Minibinder recognition of a K Homology domain-containing protein

The target was a K Homology domain-containing protein from the DPANN group.

Target sequence: MAIINMQTMRYINLLDKASHVKTSKCFVYNNTIIFAVPKDKVSKAIGPSAVNIKKLQEKLGKKVRIISQVNDKYDAGRFIGDVVSPVRFKSVEVSDGMVIITAGSNQSKASLIGRNKRRLIELSKIIKDTFSIEVKVV

Starting binder sequence: QDLPFPFESEEEEDEVWDFFYDNFGMSENEIIAFMFALKNKFGPERAKEIVEQMRKAVAEEKAAQ

A model of the two together, with the target as the first chain:
């Protein structure tokens, strides 16, 4: 379990205040604050006409997204797809301590890695924090 | 590779990223798509030359103002 820093705690508290949805799963990916919440709480976190998302974005000055949390590394493909959206990839394979993402094209691979590997570094941390495993893009 | 162009250094890659962002307002995804379009149409060496020509043209335009 990764240590929650003060900024992440602030984000989590703001979501709770705006939507009454509690989660400890919050991370930044590609300049977007992402909250992972239980599947049955996604609609509540977003709010009618995305009102809660709009309030959070205005207050934080960053894009905000709500995704469904997962607890099983065999759902990692769906979770990764949610995190990296709208970037697409061909497949995900989970094996002994590793998640291997097959990009399917050089352009998709470049988008998954990002400038100076920033997206890959962020994704690797998110996957390690969520599943305690490493990630590789091929 | 992480980028579609063969650059000599990470500093050169950063200059190209900044060039497109600063002078054309392109996002990271748009820069990637544009660079791959150039590479696919002209090959990697010619694509690099085209980007260098674009950088020179913008620099000359700014110096003339």
């Amino acid at each position: 379990m990764a240590i929650i820093n003060m900024q992440t705690m602030r984000y989590i508290n703001l979501l709770d205040k705006a939507s009454h949805v509690k989660t400890s799963k919050c991370f930044v990916y590609n300049n977007t604050i992402i909250f992972a919440v239980p599947k049955d709480k996604v609609s509540k976190a977003i709010g009618p006409s995305a009102v809660n998302i709009k309030k959070l974005q205005e207050k934080l000055g960053k894009k905000v997204r709500i995704i469904s949390q997962v607890n099983d590394k065999y759902d990692a493909g769906r979770f990764i797809g949610d995190v990296v959206s709208p970037v697409r990839f061909k497949s995900v394979e989970v094996s002994d301590g590793m998640v291997i993402i097959t990009a399917g094209s050089n352009q998709s691979k470049a988008s998954l890695i990002g400038r100076n590997k920033r997206r890959l570094i962020e994704l690797s941390k998110i996957i390690k924090d969520t599943f305690s495993i490493e990630v590789k893009v091929v | 590779q992480d980028l579609p162009f063969p650059f000599e250094s990470e500093e050169e890659e950063d200059e190209v990223w900044d060039f497109f962002y600063d002078n054309f307002g392109m996002s990271e995804n748009e820069i990637i798509a544009f660079m791959f379009a150039l590479k696919n149409k002209f090959g990697p060496e010619r694509a690099k030359e085209i980007v260098e020509q674009m950088r020179k043209a913008v620099a000359e335009e700014k110096a003339a103002q």

All structures and binding effects described here were predicted by computation rather than measured.

1. Carrying D to M at position 18, the binder was predicted to bind less well than the parent sequence, at this stage the starting design. The edit removed a negative charge from helix 1, but neither binder could be placed reliably on the target, so contacts could not explain the decline.

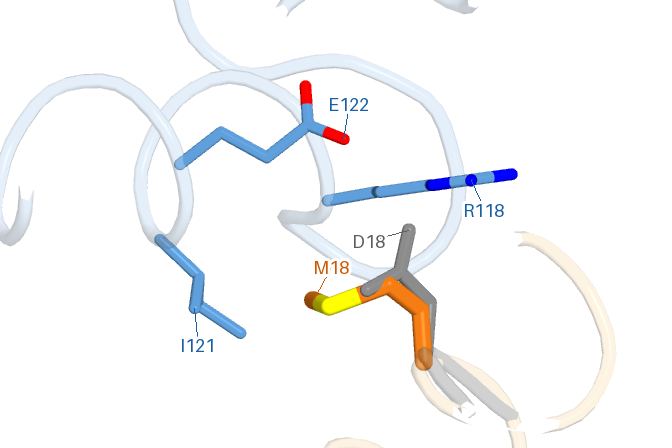
D to M at position 18 near target R118, I121 and E122, with the parent overlaid on the variant's pose (old side chain gray, new orange, target residues blue). In every panel, a dashed line is a polar contact in that particular model; a bond that most other predictions lack is treated as absent in the text.

2. With F to K at position 36, computed affinity came out behind that of the parent sequence. A flexible cation replaced an aromatic ring in binder helix 2, and the binding geometry stayed uncertain.

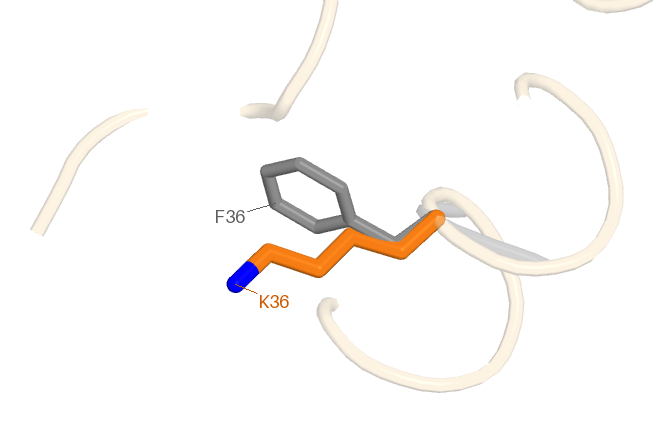
F to K at position 36, with the parent overlaid on the variant's pose and no target residue near enough to draw.

3. Checked computationally, E to D at position 28 looked like a downgrade. This helix 2 side chain kept its charge and lost a methylene group, with no dependable contacts to interpret.

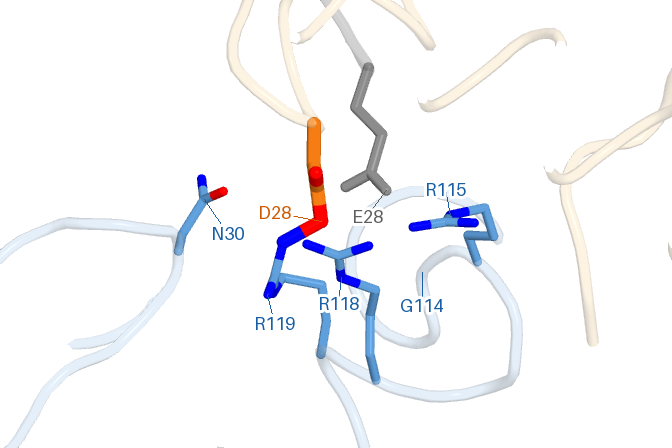
E to D at position 28, with target R115, R118 and R119.

4. Bearing E to F at position 28, the binder was impaired in predicted binding relative to the parent sequence. Exchanging the acid for an aromatic ring produced no well-defined complex.

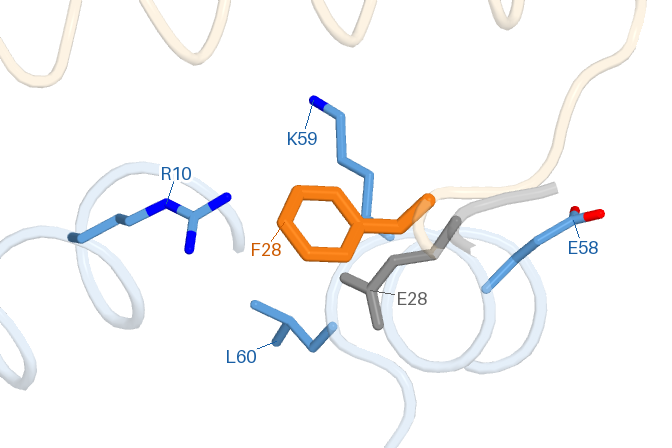
E to F at position 28 near target R10, E58 and K59, with the parent overlaid on the variant's pose.

5. The modelled affinity of a variant combining E to R at position 28 with F to Y at position 36 fell behind the parent's. Its placement was unresolved, and the effects of the charge reversal and the added hydroxyl could not be separated.

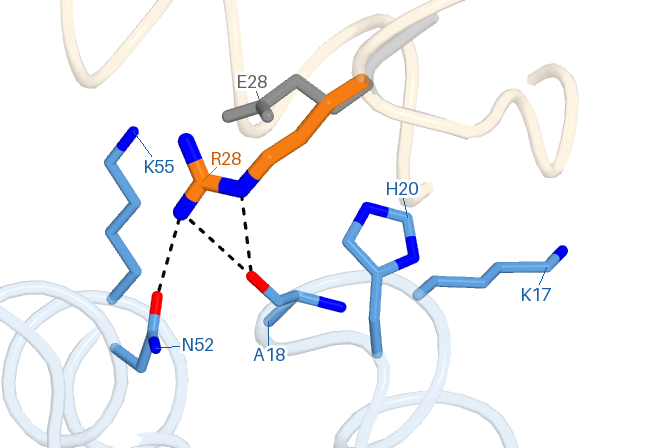
E to R at position 28 near target K17, H20 and N52, with the parent overlaid on the variant's pose.

6. In the predictions, W to F at position 17 with F to Y at position 36 appeared to be a step down. Both binder positions, one in each helix, stayed aromatic, and no trustworthy structure showed which edit mattered.

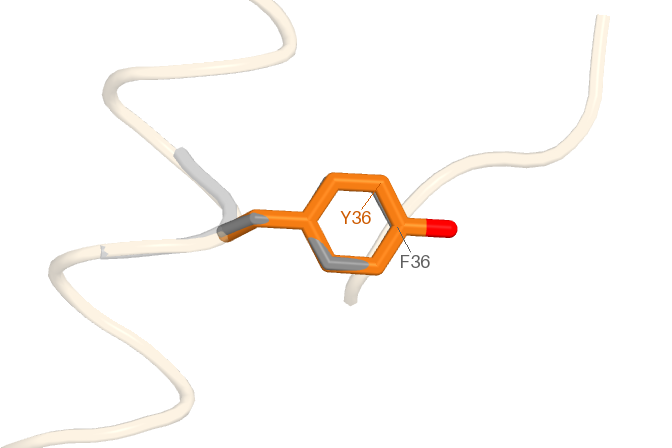
F to Y at position 36, with the parent overlaid on the variant's pose and no target residue within drawing range.

7. With E to Y at position 28, the binder was expected to bind more weakly than the parent sequence. Like phenylalanine, tyrosine left the binding mode unsettled. The starting design remained the parent.

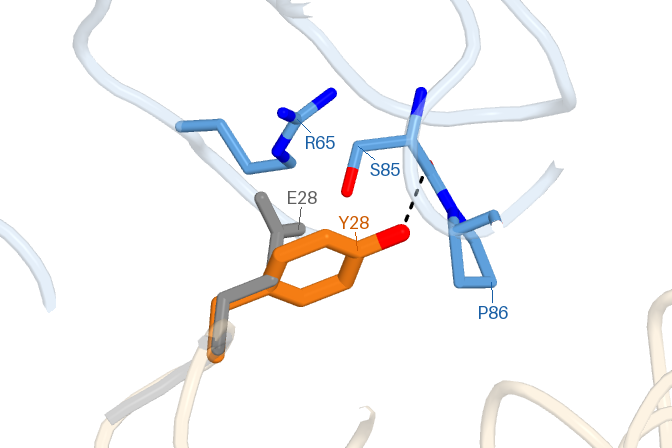
E to Y at position 28 near target R65, S85 and P86, with the parent overlaid on the variant's pose.

8. The predicted affinity of the variant with D to V at position 2 came out ahead, and it became the parent sequence. A well-defined complex emerged, with V2, in a binder loop, resting against target A110 and I113. This nonpolar helical patch probably suited valine better than a carboxylate, which is costly to withdraw from water.

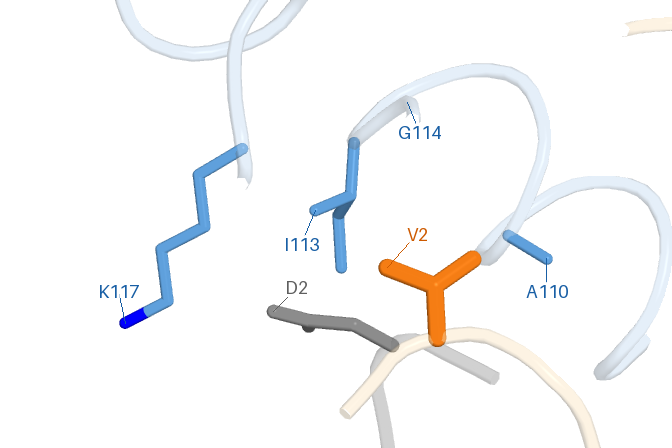
D to V at position 2, with target A110, I113, G114 and K117.

9. Assessed by computation, F to L at position 36 looked like a severe downgrade. In the parent sequence, F36 lay against N106, Q107 and A110 on a target helix; with leucine, the binder lost its reliable placement. Hydrophobicity alone apparently could not replace the broad face of the ring.

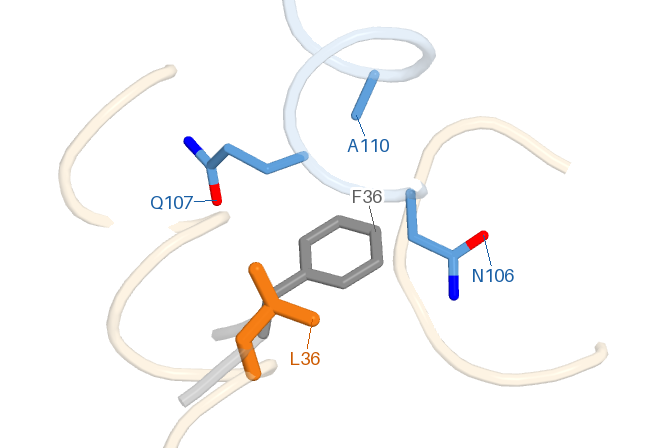
F to L at position 36, with target N106, Q107 and A110.

10. Carrying W to F at position 17 and N to D at position 29, the binder was essentially unchanged in predicted binding, and the parent sequence stood. Either ring at position 17 leaned on target R115. In binder helix 2, the hydrogen bond from N29 to target R119 became a salt bridge from D29. Desolvating the new charge may have offset its benefit, or the edits may have cancelled each other.

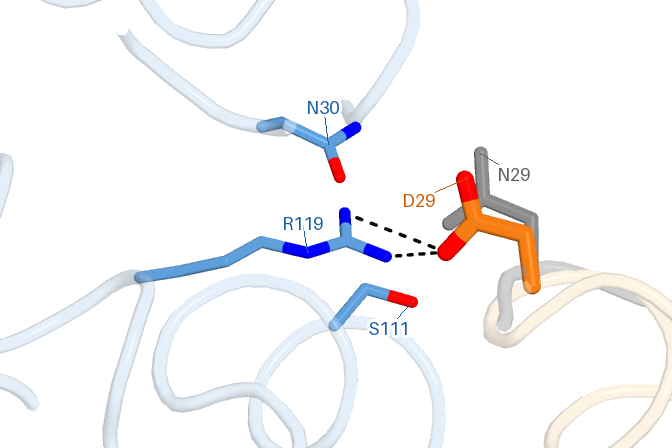
N to D at position 29, with target N30, S111 and R119.

11. With S to L at position 27, computed affinity surpassed that of the parent sequence, and the edit was kept. Neither residue at this binder loop position touched the target consistently, but binder N29 switched its hydrogen bond from target R119 to S111. The benefit may have been indirect, through the positioning of helix 2.

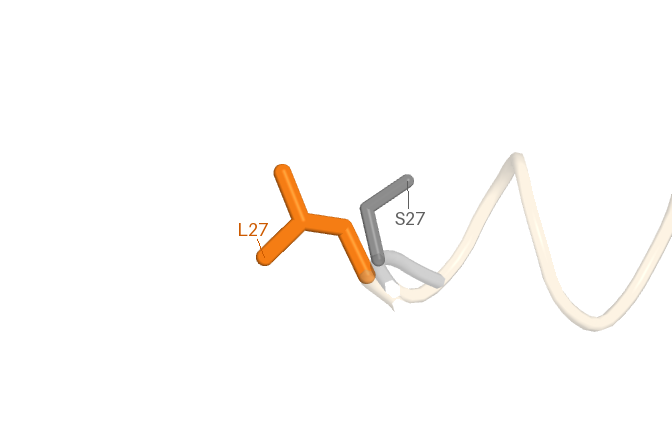
S to L at position 27, with no target residue close enough to show.

12. Modelled together, D to Q at position 18 and F to S at position 36 amounted to a large downgrade. In the parent sequence, D18 formed a salt bridge with target R115, and F36 covered target N106, Q107 and A110. Lacking both charge and ring, the variant had no dependable binding geometry; either loss could have been responsible.

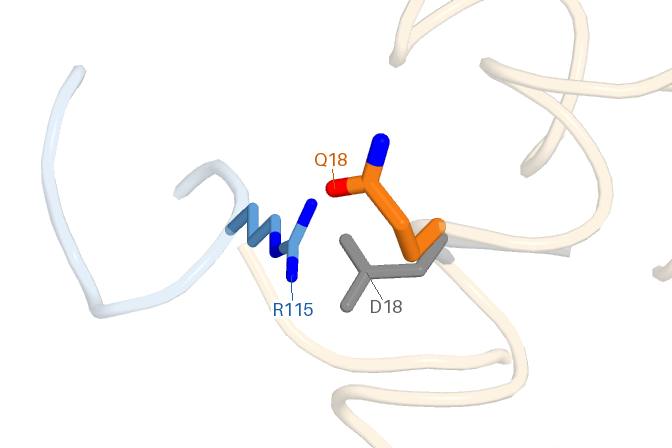
D to Q at position 18 beside target R115, with the variant overlaid on the parent's pose.

13. Bearing D to L at position 18, the binder was greatly impaired in predicted binding relative to the parent sequence. Leucine could not reproduce the salt bridge to target R115, and the complex became ill-defined. As methionine had also fared poorly, the position seemed to need its negative charge.

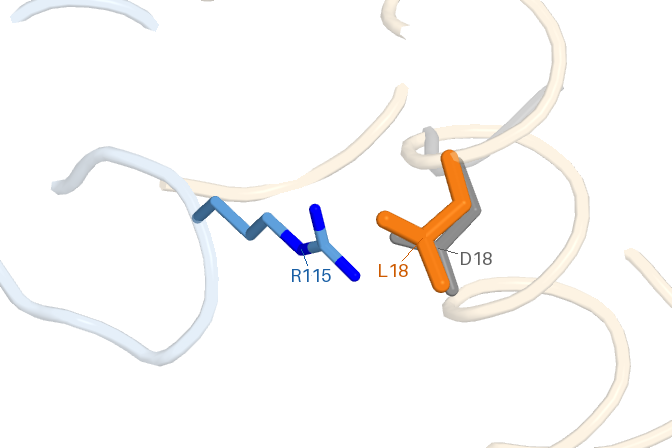
D to L at position 18 beside target R115, with the variant overlaid on the parent's pose.

14. The predicted affinity of a variant pairing Y to E at position 21 with N to L at position 29 came out ahead, making it the parent sequence. In helix 1, Y21 had made no lasting target contact, whereas E21 formed a salt bridge with R115. L29 traded the hydrogen bond to target S111 for packing against that residue and the target's nonpolar loop residues P86 and V87. Elsewhere, binder V2 gained contact with G114, binder D14 a backbone hydrogen bond to R115, and binder E28 a salt bridge with R118. Charge pairing and hydrophobic burial could both have helped, but neither edit was tested alone.

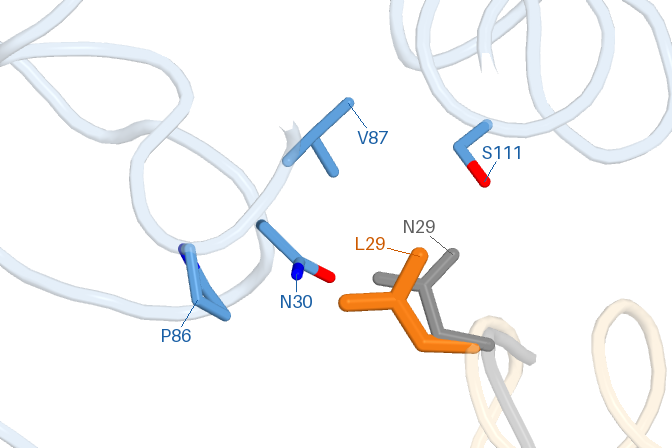
N to L at position 29, with target N30, P86, V87 and S111.

15. Checked computationally, E to L at position 28 looked far worse than the parent sequence. Binder E28 had nestled against target G114 and R119, hydrogen-bonded to the backbone of R115, and formed salt bridges with R118 and R119. The variant could not be positioned with confidence, presumably because a hydrocarbon could satisfy neither the backbone nor the charges.

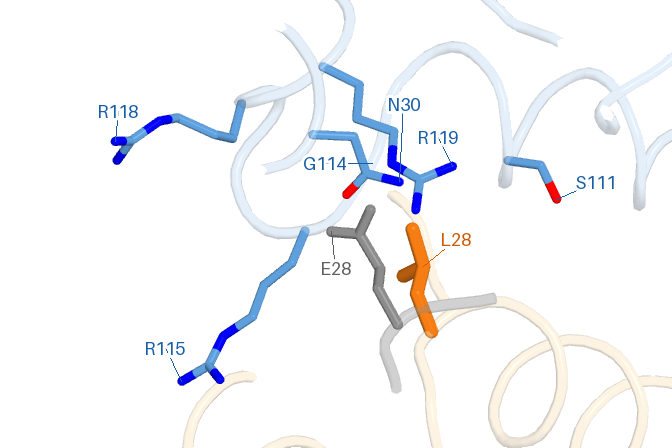
E to L at position 28, with target G114, R115, R118 and R119.

16. Carrying the reversion V to D at position 2, the binder was weaker in modelled binding than the parent sequence. V2 had contacted target A110 and G114, while D2 lay against A110 and I113. Contact persisted, suggesting that the cost came from putting a charge on a nonpolar surface.

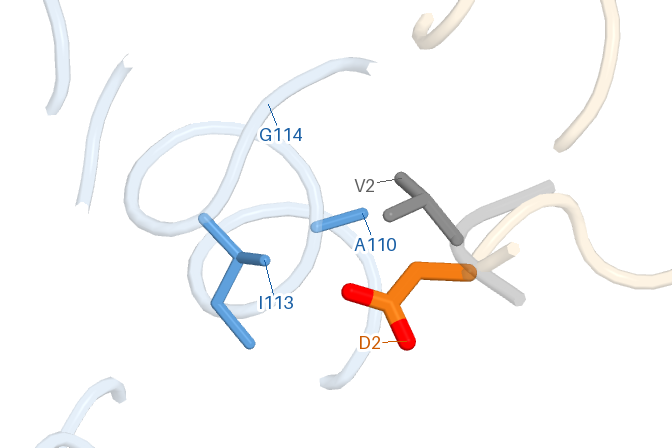
V to D at position 2, with target A110, I113 and G114.

17. With F to L at position 36, now made in the newer parent sequence, computed affinity fell far behind. L36 still touched target N106 and Q107 but lacked the ring's contact with A110. Binder D14 also lost its backbone hydrogen bond to R115, and binder L29 its contact with P86, suggesting that the ring helped seat the wider interface.

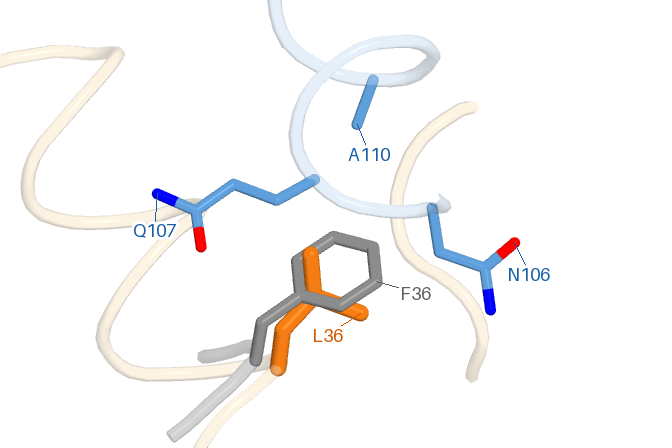
F to L at position 36, beside target N106, Q107 and A110.

18. In the predictions, E to D at position 28 was a large step down from the current parent sequence. D28 kept the hydrogen bond to the backbone of target R115 and the salt bridge with R119, but lost the R118 salt bridge and the packing against G114 and R119. Binder L29 also parted from target P86. Glutamate's reach seemed to matter along with its charge.

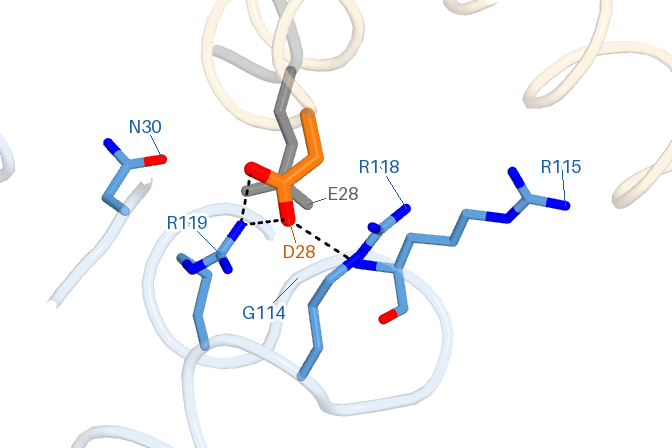
E to D at position 28, beside target G114, R115, R118 and R119.

19. With E to M at position 28 and I to N at position 32, the binder was severely impaired in predicted binding, and the parent sequence was retained. These helix 2 edits removed the carboxylate that paired with target R118 and R119 and the nonpolar side chain that rested on target A110. No reliable complex remained, and each edit's share of the loss was unknown.

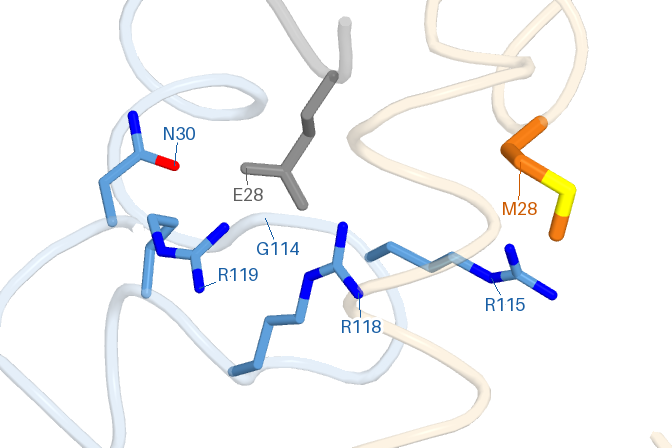
E to M at position 28 near target R115, R118 and R119, with the variant overlaid on the parent's pose.

The best design was variant 14, predicted to bind far better than the starting design and with a well-defined interface. It carried D to V at position 2, Y to E at position 21, S to L at position 27 and N to L at position 29.

Final binder sequence: QVLPFPFESEEEEDEVWDFFEDNFGMLELEIIAFMFALKNKFGPERAKEIVEQMRKAVAEEKAAQ

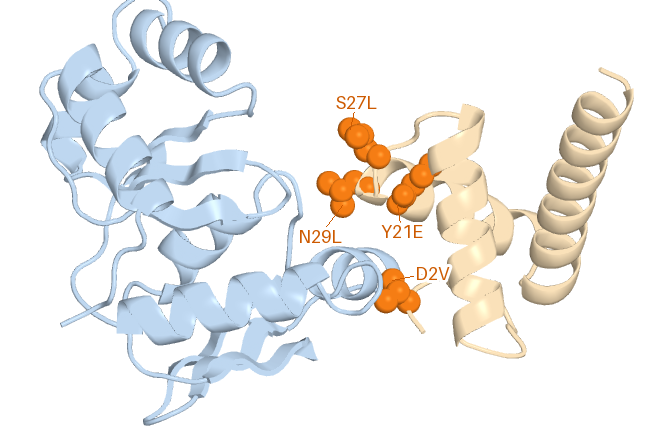
The final complex, with the target pale blue, the binder pale orange and the side chains that differ from the start as orange spheres.

Against this target, the predictions favored acidic side chains facing the arginines, together with nonpolar packing nearby. Binder position 28 called for glutamate, long enough to engage both R118 and R119. Target R115 was met by binder D18, along with the acids D14 and E21 and an aromatic ring at position 17. The target helix bearing A110 favored phenylalanine at binder position 36 and valine at position 2, with binder I32 also in contact. Leucine was preferred to serine at position 27 despite making no steady contact, while L29, against target P86 and V87, was supported only jointly with E21. The predictions disfavored shortening or neutralizing E28, removing the charge of D18, replacing the ring of F36, and returning an acid to position 2.